Student: The target is a DUF1801 domain-containing protein from Chitinophaga: MPGNINTPQAYIAQLEPARQVPFLRIWHILQQYIPKGFQEQLSYGMPGFVVPHTLYPAGYHADPKLPLPFASLAAQKNYISLYYMGFMDETVLEWFAQQWEQMTGKQPDIGKCCLRFKKTTPVPDALLAQLAAKLTPEQWIGVYEKGLGR

The starting design is a 66-residue minibinder: GKTKVEIVLEEYEGELNNFFKMIIGFMSEEEMIKEVKRRLSDEGLTDDQYDEVKKYVKEELKKYKQ

Here is the predicted structure of the unmutated complex.
């Protein structure tokens, strides 16, 4: 079905085969370690995990018809991007950056809520597993609402 | 013709649209400008071209306020 990408599996299947391998390595870690209660789906055009409306009826404040996003993975022109909204919690961000530097000897390529992996970036699987498991849906909702000033 | 910045931004259009929609609720305008510049960091843009990127981001954010 060309042109209609409706699921994470369809998104991944359309990637060039050489890009699928590094993408699936990261994606499988997320699938294995993201806590129960998050829903796997296509989110903003990217494979991702959201808090379903059944668990958080308010949804995303910027567009309440959509569920609250938590994590998404995209294959982009020059890198793979992990959008991880838990980085809004500075404690989580500082912990991850420190662990990454200890494990790799380098700073991670992190912007606001976005971690990038270039072709040469070693992927520290164990650290990514810890990040994926870091926040339950209820913990993420708490971080999110605190960021809104609640 | 299109400028180099316009060509690069068209190459990233899908990525940037999804980024703006997903992230706009979590970032200030200044943070968004910084993030878009970071995403384009491998394209070899000059400082003047990054000023064009800044203008682009400001215009795009107007579309998502409503």
């Amino acid at each position: 079905m060309p042109g209609n990408i409706n699921t994470p599996q369809a998104y991944i299947a359309q990637l060039e085969p050489a890009r699928q391998v590094p993408f699936l390595r990261i994606w499988h870690i997320l699938q294995q370690y993201i806590p129960k209660g998050f829903q796997e789906q296509l989110s903003y055009g990217m494979p991702g995990f959201v808090v379903p409306h059944t668990l958080y009826p308010a949804g995303y404040h910027a567009d309440p018809k959509l569920p609250l996003p938590f994590a998404s993975l995209a294959a982009q022109k020059n890198y793979i991007s992990l959008y991880y909204m838990g980085f809004m919690d500075e404690t989580v961000l500082e912990w991850f950056a420190q662990q990454w530097e200890q494990m790799t000897g380098k700073q991670p390529d992190i912007g606001k809520c976005c971690l990038r992996f270039k072709k040469t970036t070693p992927v520290p699987d164990a650290l990514l597993a810890q990040l994926a498991a870091k926040l339950t849906p209820e913990q993420w909702i708490g971080v999110y609402e605190k960021g809104l000033g609640r | 013709g299109k400028t180099k910045v316009e060509i690069v931004l068209e190459e990233y259009e899908g990525e940037l649209n999804n980024f703006f929609k997903m992230i706009i609720g979590f970032m200030s305008e200044e943070e968004m400008i910084k993030e878009v510049k970071r995403r384009l960091s491998d394209e070899g843009l000059t400082d003047d071209q990054y000023d064009e990127v800044k203008k682009y981001v400001k215009e795009e954010l107007k579309k998502y306020k409503q």

Where do they meet?

Tutor: The binder's first helix lies along target Y44, M46, Q76, K77 and Y83. The following loop places F26 among target Y60, M85, M88, W140 and Y144. The second helix faces a charged stretch including target D109, K112, R116 and K118. All structures and binding effects here are computed predictions, with no measurements behind them.

Student: Each round mutates the parent, the best design so far. Does Y to Q at position 12, with E to W at position 35, enhance predicted affinity?

Tutor: No, it is diminished. In the first helix, Y12 rests against target K77 and hydrogen bonds to N78, while Q12 holds neither. In the second, W35 trades a hydrogen bond to the target's K112 backbone for one to G111. Binder G25 also loses its backbone bonds to target Y60 and H61, so the cost could have several sources.

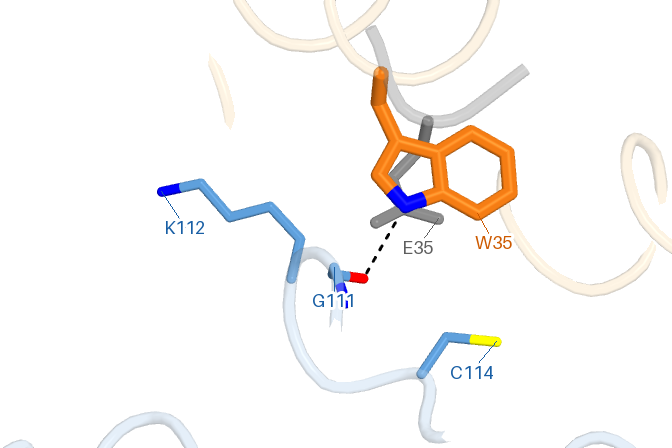
E to W at position 35 near target G111, K112 and C114, with the old side chain gray, the new one orange and target residues blue. These views use one predicted model apiece and draw its polar contacts as dashes; a bond that most other predictions lack is treated as absent in the text.

Student: Is predicted binding gained or reduced with E to D at position 31 and R to F at position 39?

Tutor: Neither; it's about unchanged. Both sit in the second helix. The shorter D31 keeps the salt bridge to target K112. F39 gives up arginine's hydrogen bonds to target Q76 and Y83 and leans on Q76 instead, suggesting those bonds are replaceable.

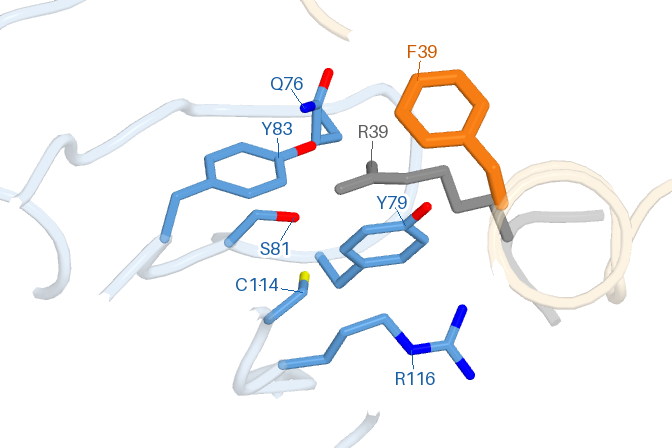
R to F at position 39, with target Q76, Y79 and Y83.

Student: Is N to S at position 18 a predicted gain, a loss or neutral?

Tutor: Neutral. Serine keeps this first-helix position's hydrogen bond to the target's Y44 backbone and packs against M46 instead of Y44. A smaller polar group apparently does the same job.

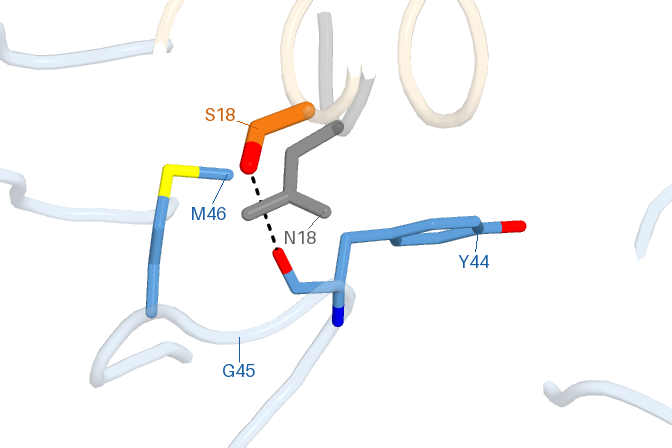
N to S at position 18, beside target Y44, G45 and M46.

Student: Does E to W at position 31, with E to D at position 43, improve modelled affinity?

Tutor: No, it falls. In the parent, E31 pairs with target K112, and the loop residue E43 with target K77. The variant cannot be placed reliably on the target, so there are no new contacts to explain the result.

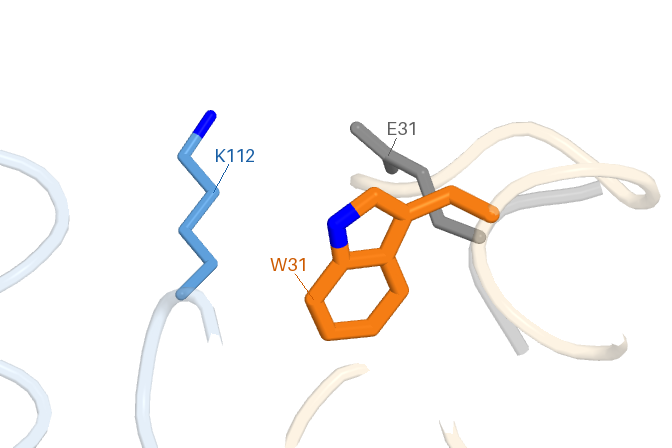
E to W at position 31, with target K112.

Student: Which way does predicted binding go with Y to H at position 12 and M to L at position 22?

Tutor: It stays about level. H12 lets go of target K77 and N78, and binder E43 loses its bridge to K77. In the first helix, L22 keeps methionine's hydrophobic contact with target Y44 and Y83, exchanging M46 for P69. The mutations may be harmless or may offset each other.

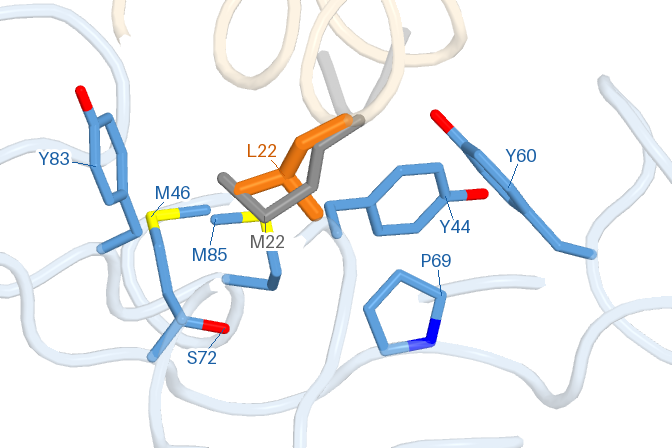
M to L at position 22, among target Y44, M46, P69 and Y83.

Student: How would you label F to V at position 19 with K to H at position 21?

Tutor: Neutral, as predicted against the parent. On the first helix, the small V19 only grazes target Y83, which phenylalanine lies against, while H21 meets target Y44 as lysine does. Binder M22 also reaches target M85, perhaps compensating.

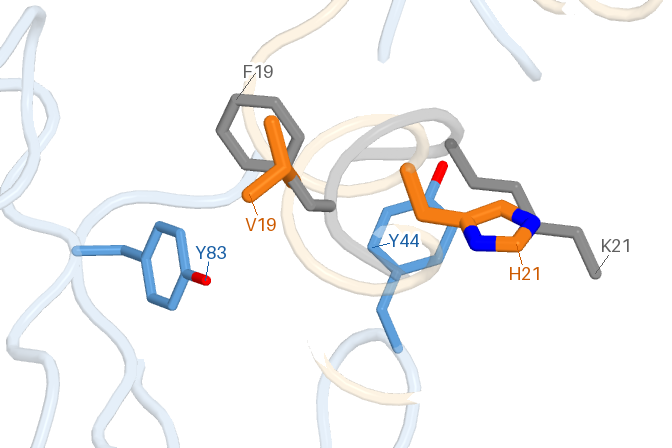
F to V at position 19 and K to H at position 21, with target Y44 and Y83.

Student: Is affinity expected to rise with E to P at position 11 and E to V at position 15?

Tutor: No, to drop. P11 forfeits the salt bridge to target K77, and V15 nearly loses touch with target Q76. Proline and valine are also poorer helix formers than glutamate, so the first helix itself may suffer.

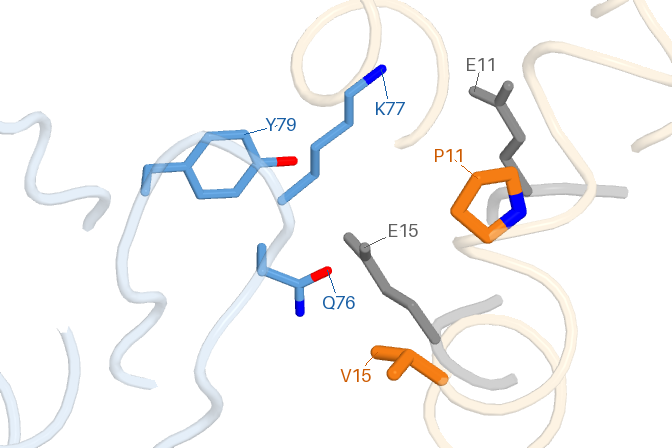
E to P at position 11 and E to V at position 15, near target Q76, K77 and Y79.

Student: Is computed binding gained or reduced with N to S at position 18 and R to M at position 39?

Tutor: Gained, and this becomes the parent. S18 again bonds to the target's Y44 backbone and touches M46. M39 sheds arginine's contacts with target Q76 and Y83, keeping its backbone bond to Y79, while binder E15 picks up Y79. Since serine alone is neutral, methionine or the pairing is the likely cause. Removing positive charge near target R116 might help, though the earlier variant carrying F39 shows no gain.

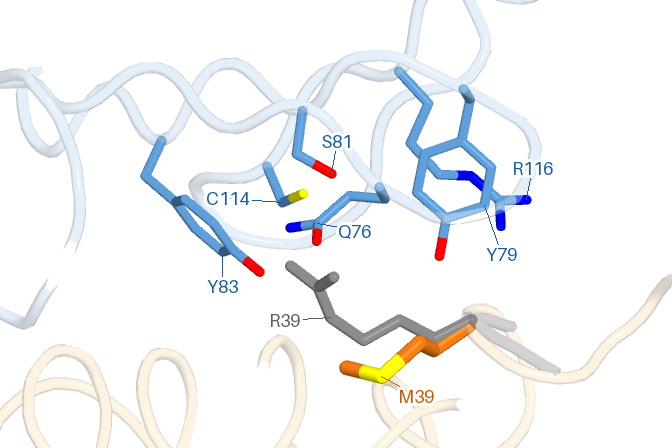
R to M at position 39, with target Q76, Y79, Y83 and R116.

Student: Gain, loss or neutral for I to M at position 23?

Tutor: A predicted gain, and it is carried forward. At the end of the first helix, both side chains contact target Y83 and M85. Flexible, unbranched methionine may fit that hydrophobic surface more comfortably. Binder F26 also gains a backbone hydrogen bond to target K112, although a little packing is lost elsewhere.

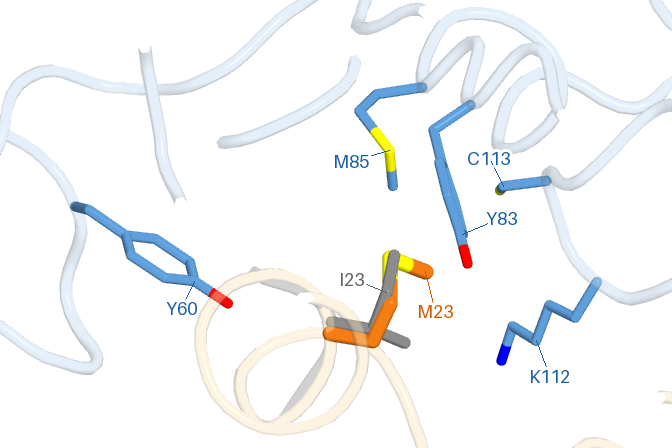
I to M at position 23, near target Y83, M85 and K112.

Student: Does M to E at position 22, with R to D at position 38, enhance predicted affinity?

Tutor: No, it is comparable. E22 hydrogen bonds to target S72 but brings charge into a largely hydrophobic patch. In the second helix, R38 pairs with target D109 while sitting near the like-charged R116, and D38 pairs with R116 instead. Binder E31 and D42 lose their bridges to target K112 and K118, so gains and costs may cancel.

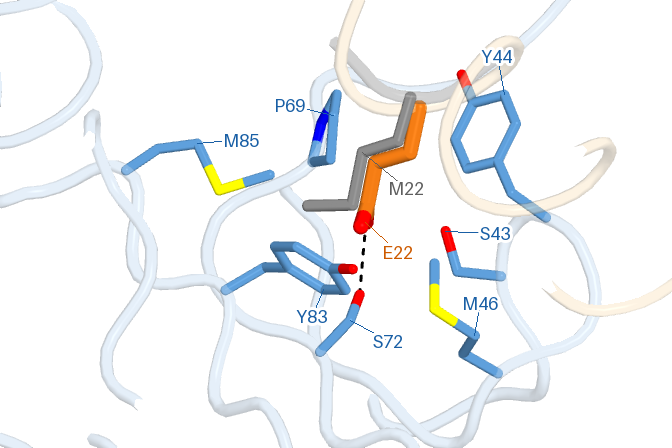
M to E at position 22, among target Y44, M46, S72 and M85.

Student: And is binding gained or reduced with M to L at position 22 and R to E at position 38?

Tutor: Gained, in the prediction, making this the parent. L22 fits against target Y44, M46 and Y83 and adds P69 and M85. E38 removes the positive charge beside target R116 and bridges to K118 in place of binder D42, though it now lies near the acidic D109. Better hydrophobic packing and charge matching are both plausible, but neither mutation is tested alone.

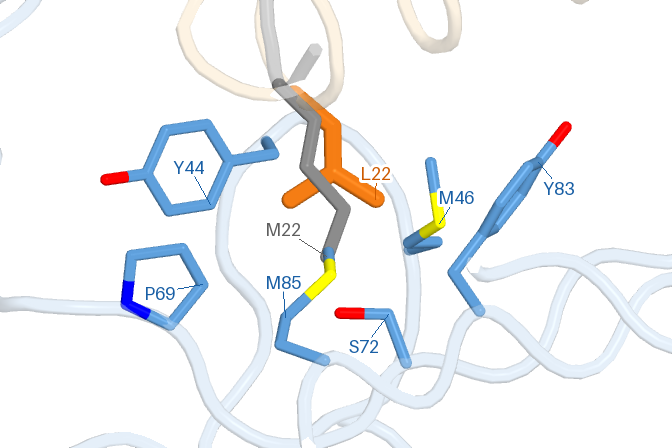
M to L at position 22, with target Y44, M46, P69, Y83 and M85.

Student: What label does F to L at position 26 get?

Tutor: A large predicted loss. The loop's phenylalanine nestles among target Y60, P69, M85, M88, W140 and Y144. Leucine reaches H61 and L148 but loses P69, M85 and W140, and binder G25 loses its backbone bonds to Y60 and H61. This pocket seems to need the broad, flat ring.

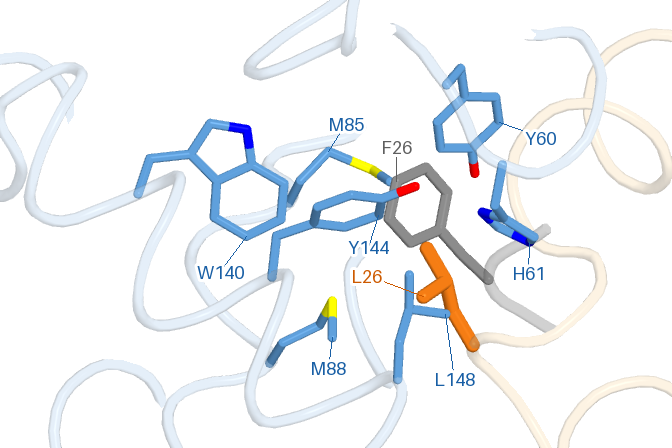
F to L at position 26, among target Y60, M85, M88, W140 and Y144.

Student: Does modelled affinity improve with E to D at position 31 and D to E at position 42?

Tutor: No, it is similar. D31 lies against target K112 as glutamate does, and the longer E42, in the loop after the second helix, makes fuller contact with target N78. Both keep their charge, and these positions appear tolerant of length.

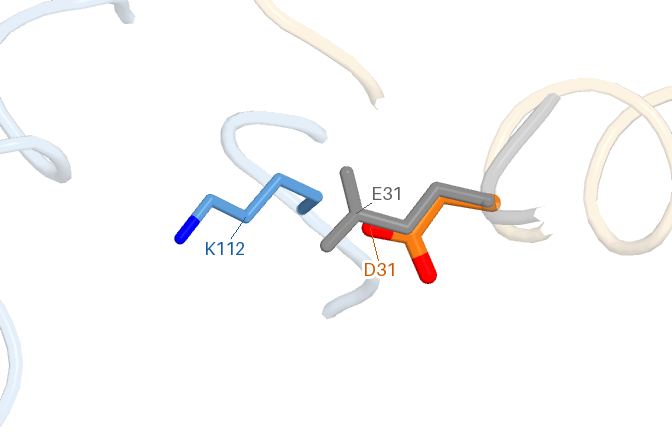
E to D at position 31, beside target K112.

Student: Is predicted binding gained or reduced with M to E at position 27?

Tutor: Sharply reduced. This loop methionine lies against target K112. Glutamate forms no salt bridge with that lysine, losing the contact and hydrogen bonding to the C113 backbone instead. The position probably needs nonpolar packing, which a nearby opposite charge cannot replace.

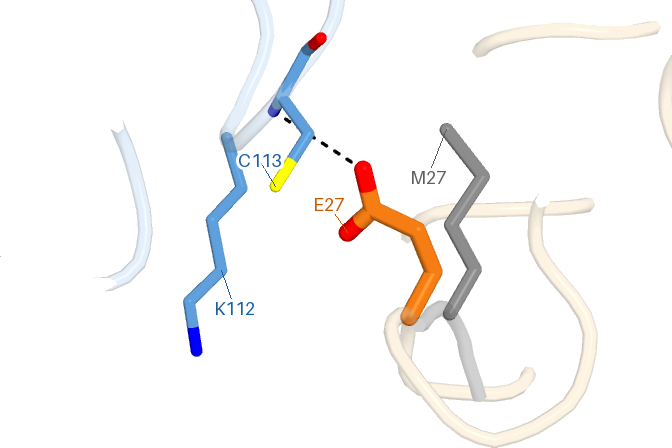
M to E at position 27, near target K112 and C113.

Student: How do you classify G to N at position 25 with E to F at position 31?

Tutor: As a large predicted loss. N25 keeps the backbone bond to target H61 but loses the one to Y60. F31 still contacts target K112, but binder M27 leaves it, and E38 loses its bridge to target K118. Glycine may allow a loop shape that asparagine disturbs, though the ring at 31 could also be responsible.

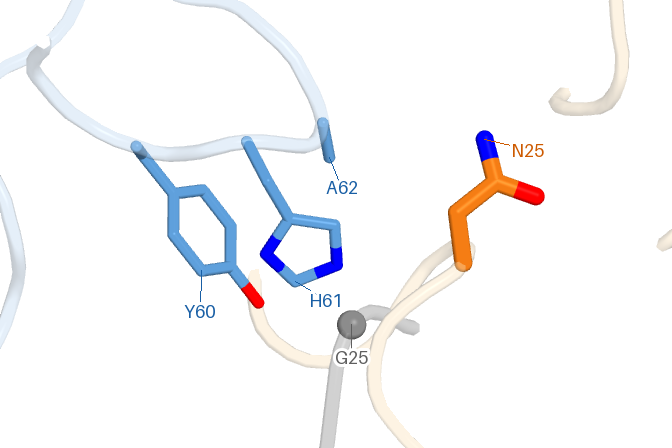
G to N at position 25, with target Y60, H61 and A62.

Student: Does V to T at position 57 enhance expected affinity?

Tutor: No, it is comparable. This position is in the binder's third helix, and neither similarly shaped side chain makes lasting contact with the target.

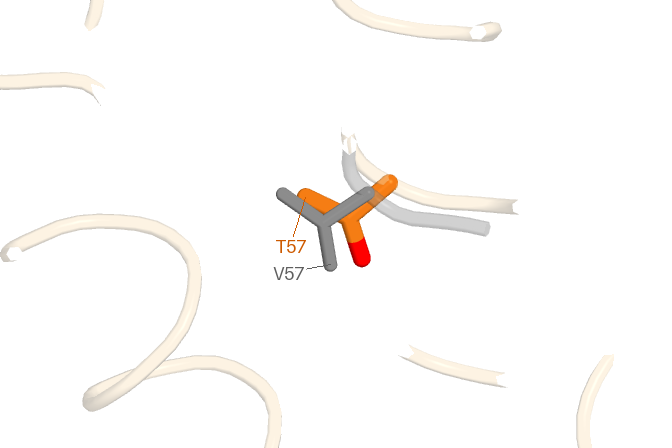
V to T at position 57, with no target residue close enough to draw.

Student: What happens to predicted binding with E to I at position 15 and S to V at position 18?

Tutor: It is greatly reduced. I15 still meets target Q76, and V18 packs against target M46, which serine only brushes in this parent. The contacts don't explain the drop. Both newcomers branch close to the backbone, which may strain the first helix.

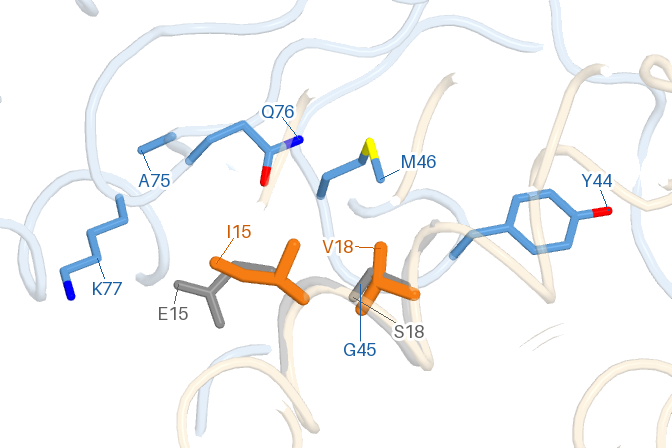
E to I at position 15 and S to V at position 18, near target Y44, M46 and Q76.

Student: Gain, loss or neutral for K to H at position 21 with F to L at position 26?

Tutor: A large loss in the model. H21 preserves the contact with target Y44, but L26 again misses target P69, M85 and W140, and binder G25 loses its backbone bonds. Leucine does similar damage alone, so it is the likely cause.

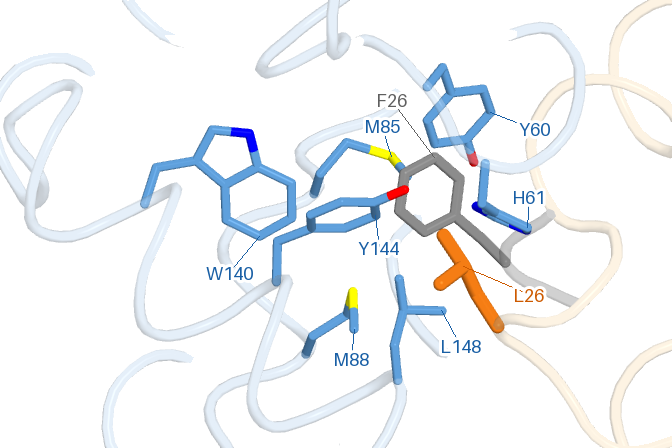
F to L at position 26, with target Y60, H61, M85 and W140.

Student: Does L to Y at position 22, with F to Y at position 26, raise predicted affinity?

Tutor: No, it is far lower. Y22 keeps leucine's partners and adds a hydrogen bond to target S72. Y26 keeps most of the pocket and bonds to the target's P69 backbone. Those contacts don't account for the loss, but extra bulk or buried hydroxyls at either position might outweigh the new bonds.

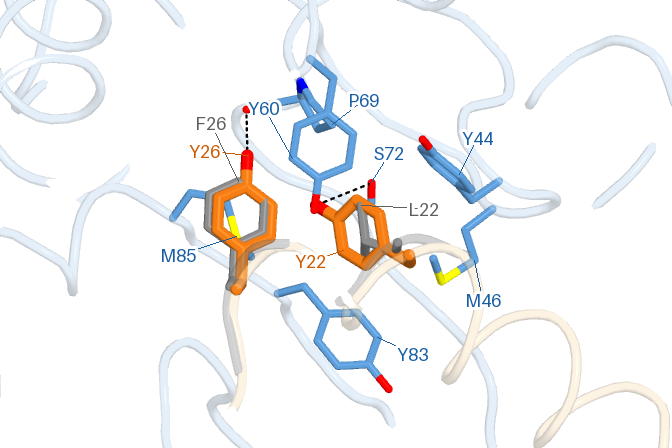
L to Y at position 22 and F to Y at position 26, among target Y44, Y60, P69, S72 and M85.

Student: Which design is best overall?

Tutor: The current parent, which carries S18, L22, M23, E38 and M39. It is predicted to bind far better than the start, with a confidently modelled interface.

Its sequence is: GKTKVEIVLEEYEGELNSFFKLMIGFMSEEEMIKEVKEMLSDEGLTDDQYDEVKKYVKEELKKYKQ

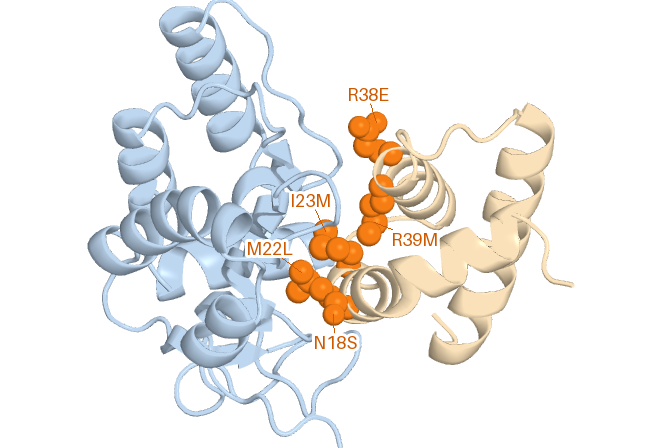
The final complex, with the target pale blue, the binder pale orange and side chains that differ from the start as orange spheres.

Student: So what does this target want from a binder?

Tutor: The predictions favor a hydrophobic center: binder F26 in the pocket lined by target Y60, M85, M88, W140 and Y144, L22 and M23 over target Y83 and M85, and M27 against target K112. The binder's G25 holds the loop to target Y60 and H61 through backbone bonds.

Around that center, they favor glutamates at binder positions 11 and 43 for target K77, glutamate at 38 near target R116 and K118, methionine at 39 and a small polar residue at 18, though most of this evidence comes from paired mutations.

The clearest things to avoid are leucine at 26 and glutamate at 27. With less certainty about the individual cause, the predictions also disfavor proline at 11, valine or isoleucine at 15 and 18, replacing G25, aromatic rings at 31, and tyrosines together at 22 and 26.